Antibody substitutions at a helical site on FlaF

The target was FlaF, a flagellar biosynthesis regulatory protein from Pseudomonadota. Its site was a mostly helical surface formed largely by residues near the N-terminus.

Target sequence: MMQGANAYAKVARSALSPREAEAAVLLKAAGRLQAFSGQELSSSAGLNEALMFNQKVWTILAGAVADPTNPLPDEIRQNVTNIAVYVFRTIIDVMIEPSARKLDALVSLNHHLAAGLQGSPVPSAS

Starting antibody Fv: VH: QVQLQESGPGLVKPSQTLSLTCSFSGFSLSNVLYLVGWIRQPSGKGLEWLAHITASGVTLYNPSLKSRLTISKDTSKNQVSLKITSVTAADTAVYFCARSDVLDGYIDSWGQGTLVTVSS VL: DIQMTQSTSSLSASVGDRVTITCRASQSIDNYLNWYQQKPGKAVKLLIYWASLLQSGVPSRFSGSGSGTDYTLTISSLQQEDFATYFCQQHYSGHLTFGQGTKLEIK

Predicted complex (target, then binder):
């Protein structure tokens, strides 16, 4: 029985709009990746798990914007499509050979998209 | 870096209201991902969760204490406050401010704590 | 509410020892179990989340295991900085509850 599972977080999410929920997921993925910024980077299970989580988020978003019934503005939908290829390639590159510059780029892209989904100015990555 | 700092009165008399403030940096409650809240620890005892408040203003309370608790936020000041009414000696504890998120709900950052003593 | 029990309140060990700390839930919590480290004068630190996942910046000598009602935190080779109080916490229910803590002391 999964009743009560994650009920704490479910109540906390109850007031979020769909765009805010999407932004929260992007910001969570960015935060997990940012935990490795400013450190000597090496391949690790923790880094790979953070990268795989970000890959799942972008896979879902890319799929959602491909749906012609998606109510997002056309500009946002096109931006997600155009950026997703770069994001997927960059995730693989960082898994193979960790790079602080590429990791920071992934973090920044998530912040940028999260701001766009909420109609706000892009927040500083730092 | 994420930092949280508690402030409180140090000493409170029984039956009065205890007021605590958490000031934080390295994140903002304009970010819809986060919650900030309070945990306490009586001397030599375990930890007790009290309350959290989300960026969107949703409040979550420990049901055994809910009638005495009020949590609030001031997003522009990066502050979260807790009030506990009708205090007794059982409310003497170290009070910690803590951050969590709306997706997973685990506490990823804690303050150093502030001692509050309830005594005549 | 779900009660969390750490049956050992204090544990003595030497640097280099392998240490295990146990935590039992009053009902199955499906790995919604976290471990924290508490030292005097310092902020509490998240070590392990979802029973077995290592938080960023935590040394690999820390590991978590278990399922259902029974969970363990393991320190594979104890270091001087690991002497602290460790406590578990469930987030399966809508109300967070903690174990009472296990203090790890120098033998």
């Amino acid at each position: 029985m999964m009743q009560g599972a994650n009920a704490y977080a479910k109540v906390a999410r109850s007031a979020l709009s769909p765009r805010e929920a999407e932004a929260a997921v992007l910001l969570k993925a960015a935060g997990r990746l940012q935990a490795f910024s400013g450190q000597e980077l090496s391949s690790s299970a923790g880094l790979n798990e953070a990268l795989m989580f970000n890959q799942k988020v972008w896979t879902i978003l890319a799929g959602a914007v491909a749906d012609p019934t998606n109510p997002l503005p056309d500009e946002i939908r096109q931006n997600v499509t155009n950026i997703a290829v770069y994001v997927f390639r960059t995730i693989i590159d960082v898994m193979i050979e960790p790079s602080a510059r590429k990791l920071d780029a992934l973090v920044s892209l998530n912040h940028h998209l999260a701001a766009g989904l909420q109609g706000s100015p892009v927040p500083s990555a730092s | 870096q994420v930092q949280l700092q508690e402030s409180g009165p140090g000493l409170v008399k029984p039956s009065q209201t205890l007021s605590l403030t958490c000031s934080f940096s390295g994140f903002s409650l304009s970010n819809v991902l986060y919650l900030v809240g309070w945990i306490r620890q009586p001397s030599g005892k375990g930890l007790e969760w009290l309350a959290h408040i989300t960026a969107s203003g949703v409040t979550l309370y420990n049901p055994s204490l809910k009638s005495r608790l009020t949590i609030s936020k001031d997003t522009s000041k990066n502050q979260v406050s807790l009030k506990i009414t009708s205090v007794t000696a059982a409310d003497t504890a170290v009070y910690f401010c803590a951050r969590s998120d709306v997706l997973d709900g685990y506490i990823d950052s804690w303050g150093q704590g502030t001692l509050v003593t309830v005594s005549s | 509410d779900i009660q969390m029990t750490q049956s050992t309140s204090s544990l003595s060990a030497s640097v280099g020892d392998r240490v295990t700390i146990t935590c039992r839930a009053s009902q199955s919590i499906d790995n919604y179990l976290n471990w924290y480290q508490q030292k005097p004068g310092k902020a509490v630190k998240l070590l392990i989340y979802w029973a077995s996942l290592l938080q960023s910046g935590v040394p690999s000598r820390f590991s978590g295991s278990g399922s259902g009602t029974d969970y363990t935190l393991t320190i594979s080779s104890l270091q001087q900085e690991d002497f602290a109080t460790y406590f578990c916490q469930q987030h399966y229910s809508g109300h967070l509850t903690f174990g009472q803590g296990t203090k790890l002391e120098i033998k």

Residues are numbered sequentially along each chain. All structures and effects on binding described here were predicted by a model, and none was measured in a laboratory.

In the starting design, the heavy-chain loops made most of the contacts. They set hydrophobic side chains against target A24, V25 and L27, while heavy-chain D101, D104 and Y106 gathered around target K28.

Trial 1 made the substitution light-chain Y49->E, at a framework position with no stable target contact. Predicted affinity rose, and the variant became the working design. The glutamate had no stable contact either, so the contacts did not explain the gain.

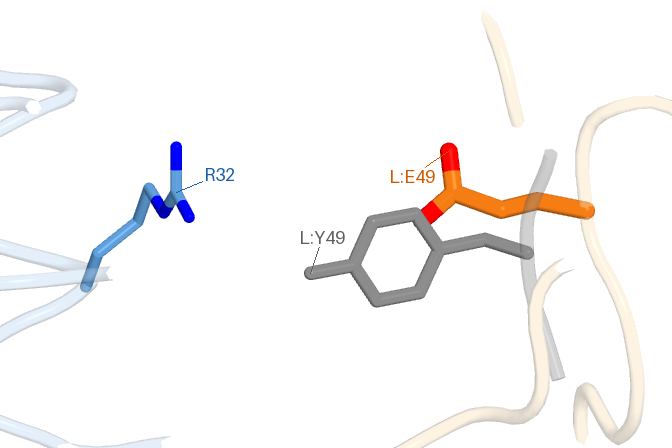
Light-chain Y49->E is shown with target R32, with the old side chain gray, the new one orange and target residues blue. Dashes in these pictures mark polar contacts in a single prediction; the text counts only contacts that most of the models share.

Trial 2 tested heavy-chain D101->T in CDR-H3, where the aspartate formed a salt bridge with target K28. It scored far below the working design. The antibody could not be placed reliably, plausibly because neutral threonine cannot balance the lysine's positive charge.

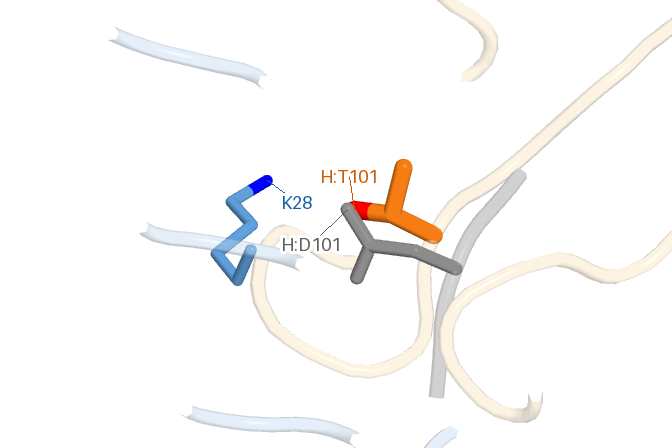
Heavy-chain D101->T is overlaid on the earlier pose with target K28.

Trial 3 paired heavy-chain N31->E with light-chain G94->H. The asparagine, in CDR-H1, rested on target L27, and the glycine, in CDR-L3, grazed target A7 and Y8. Predicted affinity fell sharply, and no dependable arrangement emerged. A charge beside leucine or a ring in glycine's place could have been responsible, but neither was tested alone.

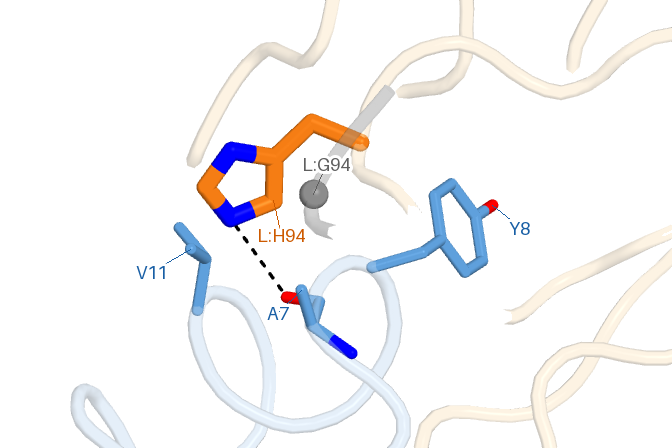
Light-chain G94->H is shown with target A7, Y8 and V11.

Trial 4 introduced heavy-chain L103->I in CDR-H3, where leucine lay against target V25 and K28. The variant scored above the working design and replaced it. Isoleucine kept those contacts and added target A24. It has leucine's size but branches closer to the backbone, a shape that probably fitted this helix face more closely.

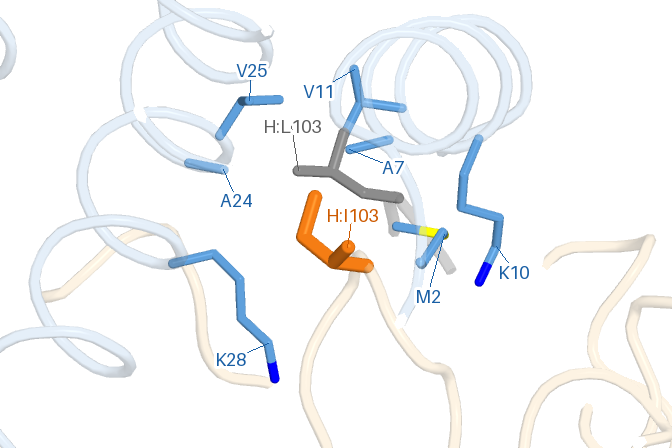
Heavy-chain L103->I is shown with target residues including A24, V25 and K28.

Trial 5 made heavy-chain L33->V in CDR-H1, changing a leucine that touched target L27 and K28. Predicted affinity fell steeply. Valine still touched those residues and also met target A24, so the contacts alone did not explain the loss. The shorter side chain may have filled the space less snugly.

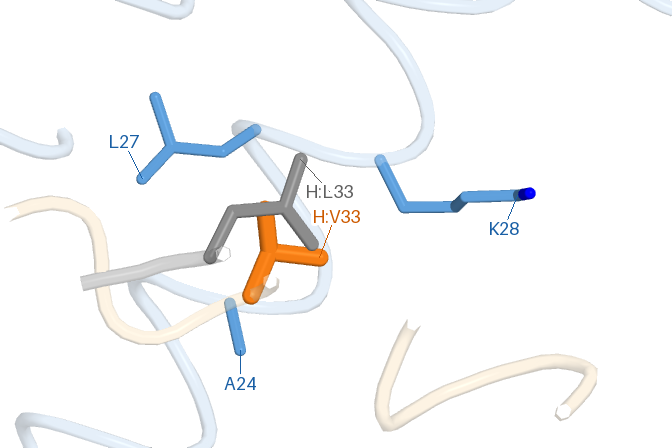
Heavy-chain L33->V is shown with target A24, L27 and K28.

Trial 6 combined light-chain E49->Y, restoring the framework tyrosine, with light-chain L53->K in CDR-L2. Neither outgoing residue had a lasting target contact. Predicted affinity rose, and both substitutions joined heavy-chain I103 in the working design. The new residues also lacked lasting contacts, but the antibody shifted: heavy-chain L35 and V102 now met target V11, and heavy-chain I103 formed a backbone-to-backbone hydrogen bond with target A9. The benefit therefore seemed indirect and could not be assigned to either substitution alone.

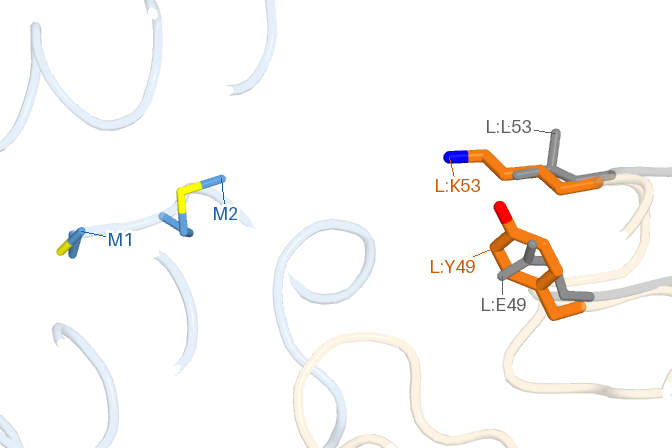
Light-chain E49->Y and L53->K are shown with target M1 and M2.

Trial 7 tested heavy-chain V32->K with light-chain H91->G. The CDR-H1 valine nestled among target E20, A23, A24 and Q118, while the CDR-L3 histidine brushed target A9 and K10. The pair scored far below the working design, with no trustworthy model of the complex. Lysine may have suited the alanine-lined patch poorly despite the nearby glutamate, or glycine may have loosened its loop.

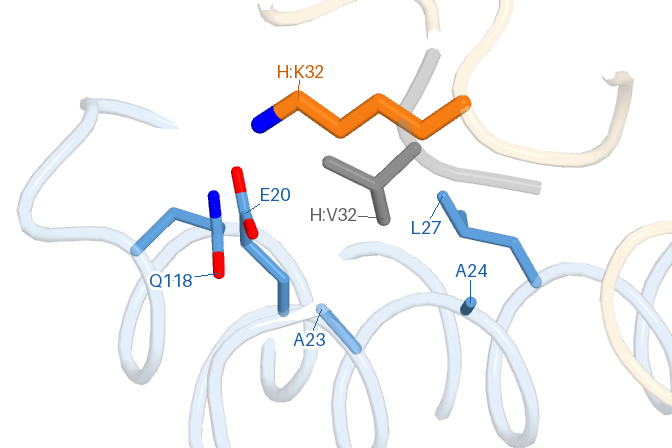
Heavy-chain V32->K is shown with target E20, A23, A24, L27 and Q118.

Trial 8 made heavy-chain V58->L in CDR-H2, where valine sat against target A15. Predicted affinity fell. Leucine reached only the same alanine, suggesting that it added bulk without finding more surface to cover.

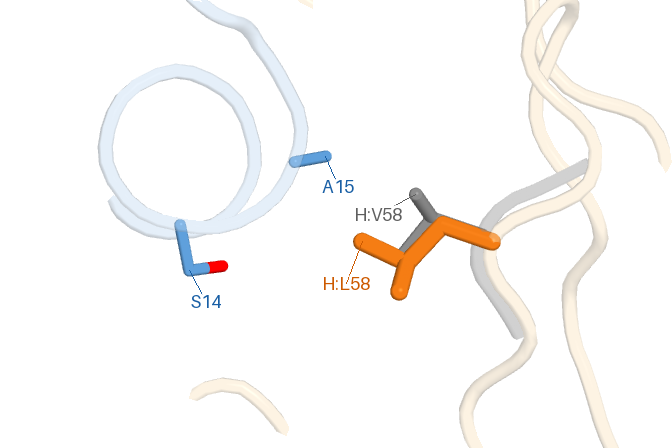
Heavy-chain V58->L is shown with target S14 and A15.

Trial 9 joined heavy-chain L33->F to light-chain Y92->V. The leucine contacted target L27 and K28, and the CDR-L3 tyrosine lightly touched target K10. The variant scored far below the working design, and its placement was uncertain. A rigid phenyl ring may have crowded the helix, although losing the tyrosine could also have mattered.

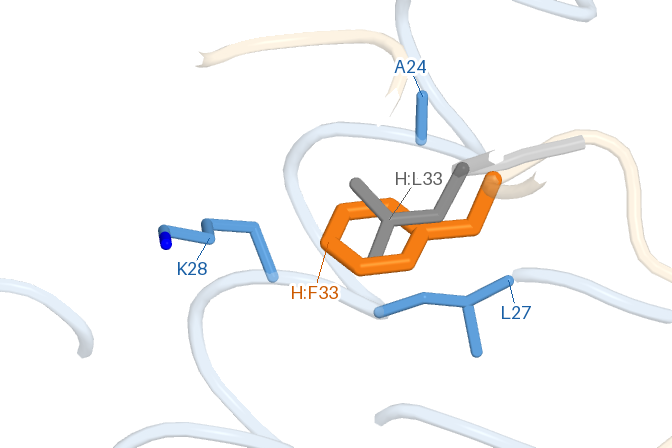
Heavy-chain L33->F is shown with target A24, L27 and K28.

Trial 10 introduced light-chain H91->F, replacing the histidine that skimmed target A9 and K10. Predicted affinity fell. Phenylalanine made no persistent target contact, and the antibody moved, losing the heavy-chain contacts with target V11 and A9 gained in trial 6. The smaller, polar histidine may have helped position the neighboring heavy-chain loops.

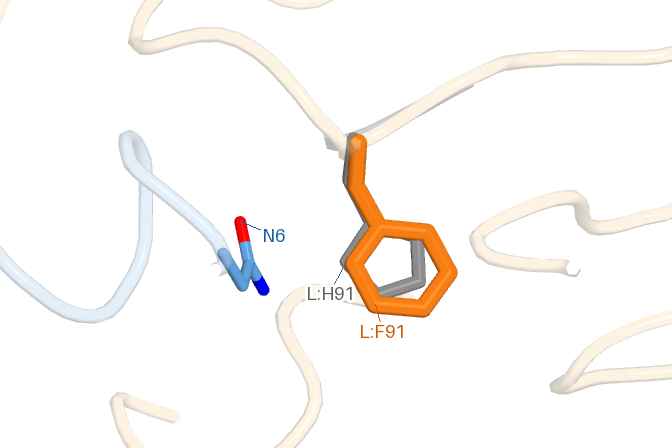
Light-chain H91->F is shown with target N6, with the old binder overlaid on the new pose.

Trial 11 combined heavy-chain L33->F and V102->P. The leucine lay on target L27 and K28, and the CDR-H3 valine on target V11. Predicted affinity fell a long way, and the model gave no reliable pose. Besides possible crowding by the ring, proline could have bent the backbone next to the hydrogen bond with target A9.

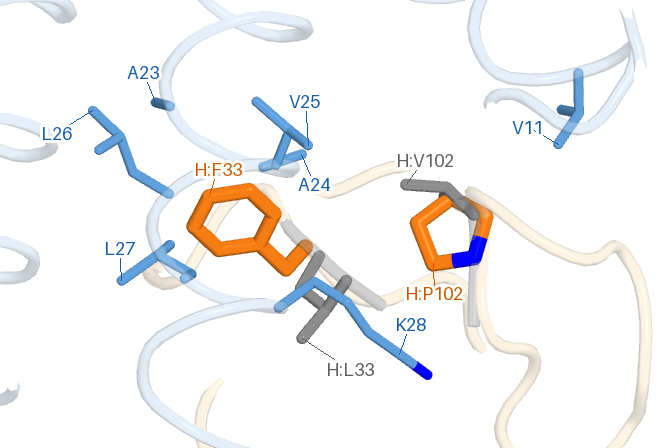
Heavy-chain L33->F and V102->P are overlaid on the earlier pose with target residues including V11, L27 and K28.

Trial 12 paired heavy-chain L33->V and I103->V. The leucine touched target L27 and K28, while the isoleucine covered target A24, V25 and K28 and hydrogen-bonded to target A9. The result scored far below the working design. Heavy-chain V103 retained all of isoleucine's partners, whereas heavy-chain V33 gained target A24 but lost K28. Trial 5 suggested that shortening the leucine could account for much of the fall, leaving the other substitution's cost unknown.

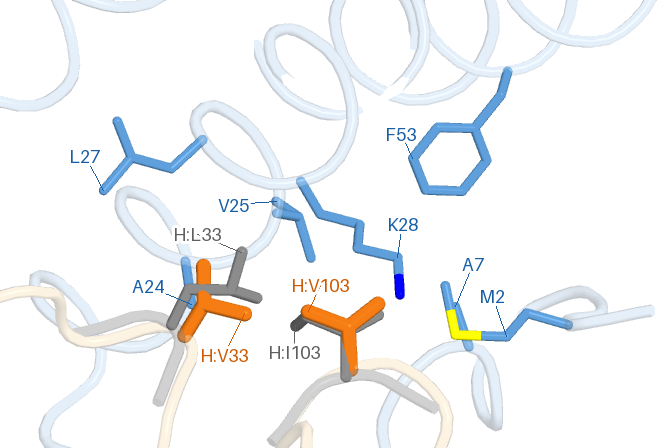
Heavy-chain L33->V and I103->V are shown with target residues including A24, V25, L27 and K28.

Trial 13 tested heavy-chain L33->Y and D104->S, changing the leucine against target L27 and K28 and a CDR-H3 aspartate salt-bridged to that lysine. Predicted affinity fell greatly, and the complex could not be modelled with confidence. Aromatic bulk at the helix and the loss of a negative charge were both plausible causes.

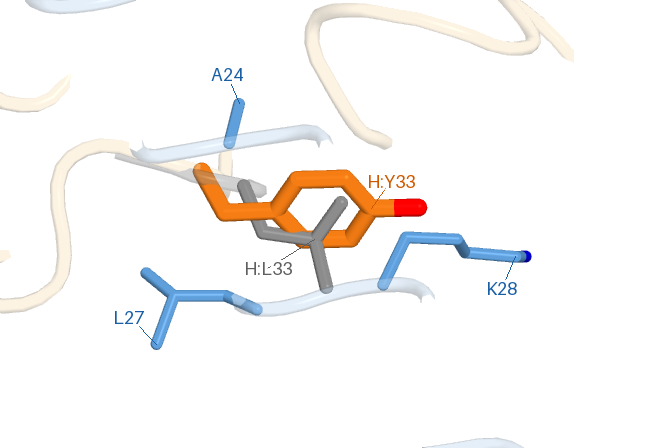
Heavy-chain L33->Y is overlaid on the earlier pose with target A24, L27 and K28.

Trial 14 made heavy-chain V102->Y, where valine touched target V11. It scored far below the working design. Tyrosine lay against target A12 and L16 and made its own backbone hydrogen bond with target A9. Heavy-chain I103 lost its bond to that residue, and heavy-chain L35 lost target V11. The large ring apparently gained its contacts at the expense of a better arrangement.

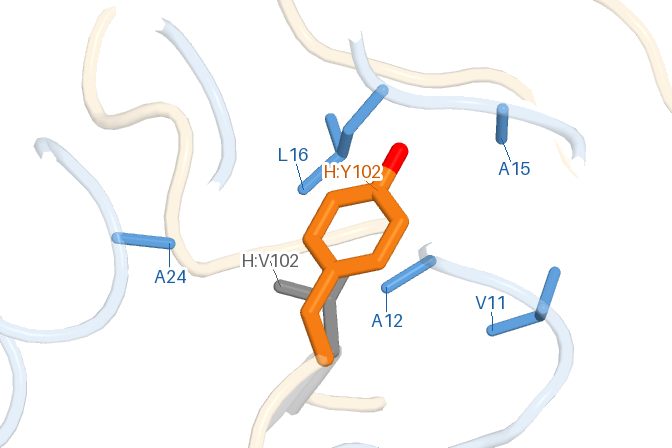
Heavy-chain V102->Y is shown with target V11, A12, A15, L16 and A24.

Trial 15 combined heavy-chain I103->G and D104->F. The isoleucine engaged target A9, A24, V25 and K28, and the aspartate paired with target K28. Predicted affinity fell heavily, leaving no convincing pose. Together the substitutions removed a hydrophobic side chain and a charge, probably undermining the hold of CDR-H3 around the lysine.

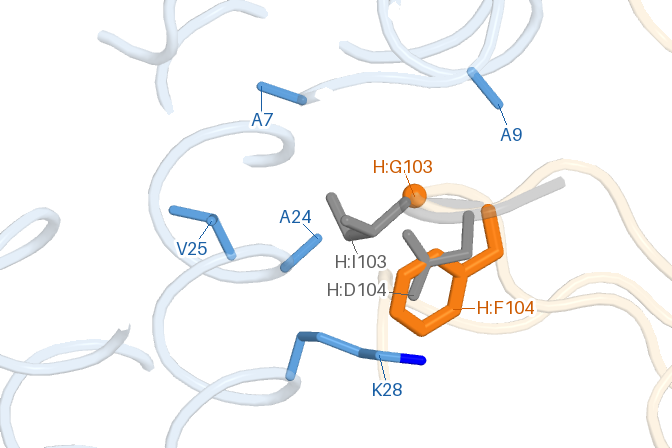
Heavy-chain I103->G and D104->F are overlaid on the earlier pose with target A7, A9, A24, V25 and K28.

Trial 16 introduced heavy-chain V102->M and D104->E, altering the valine on target V11 and the aspartate bridged to target K28. The variant scored far below the working design. Methionine met target A12 and L16 instead, as tyrosine had, and glutamate touched target K28 without a salt bridge. Either side chain may have been too long, and keeping the charge did not preserve the ion pair.

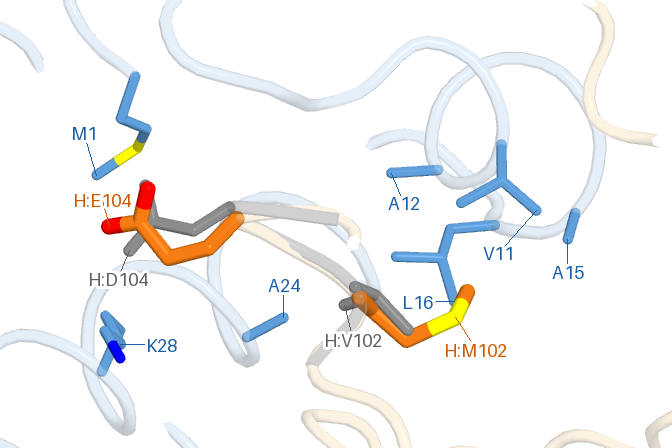
Heavy-chain V102->M and D104->E are shown with target residues including V11, A12, L16 and K28.

Trial 17 paired heavy-chain V32->Y and S56->R. The valine contacted target E20, A23, A24 and Q118, and the CDR-H2 serine hydrogen-bonded to target E20. Predicted affinity fell. In a shifted pose, tyrosine touched target L16, E20 and Q118, and arginine formed a salt bridge with target E20. Heavy-chain N31 gained target L27 and Q118, and heavy-chain L33 gained target A24. However, heavy-chain L35 and V102 left target V11, and heavy-chain V58 left target A15. That lost hydrophobic packing may have outweighed the gains.

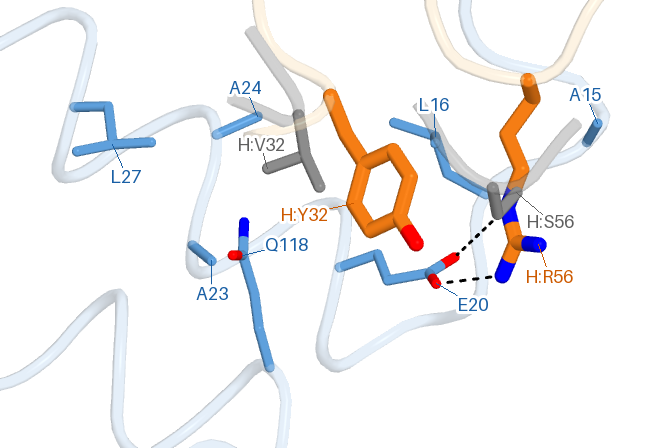
Heavy-chain V32->Y and S56->R are shown with target residues including L16, E20 and Q118.

The best design overall came from trial 6 and differed from the start by heavy-chain L103->I and light-chain L53->K. It scored far above the start, and its interface was predicted with moderate confidence.

Final sequence: VH: QVQLQESGPGLVKPSQTLSLTCSFSGFSLSNVLYLVGWIRQPSGKGLEWLAHITASGVTLYNPSLKSRLTISKDTSKNQVSLKITSVTAADTAVYFCARSDVIDGYIDSWGQGTLVTVSS VL: DIQMTQSTSSLSASVGDRVTITCRASQSIDNYLNWYQQKPGKAVKLLIYWASKLQSGVPSRFSGSGSGTDYTLTISSLQQEDFATYFCQQHYSGHLTFGQGTKLEIK

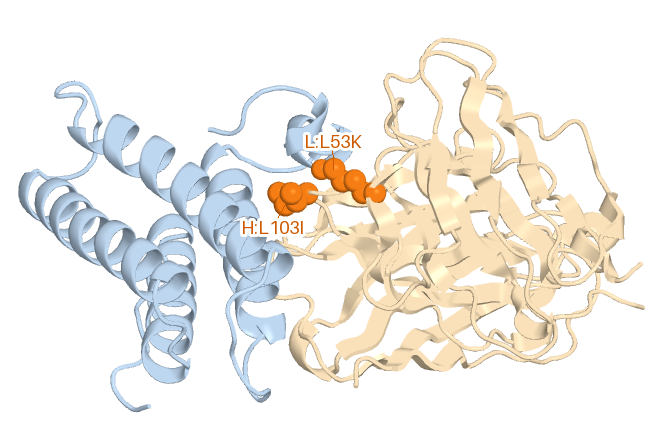
The final complex is shown with the target pale blue, the binder pale orange and side chains that differ from the start as orange spheres.

The predictions favored a binder that surrounded target K28 with short acidic side chains at heavy-chain D101 and D104, alongside a hydrogen bond from heavy-chain Y106. They also favored closely sized aliphatic residues: heavy-chain I103 on target A24 and V25, with its backbone bonded to target A9, heavy-chain L33 on target L27 and K28, and heavy-chain V32, V58 and V102 on target A23, A15 and V11 respectively. Light-chain H91, and light-chain K53 together with Y49, seemed to support this arrangement indirectly. The predictions disfavored variants that replaced either aspartate, shortened heavy-chain L33 or made it aromatic, or put larger side chains in place of those valines, even when new contacts appeared.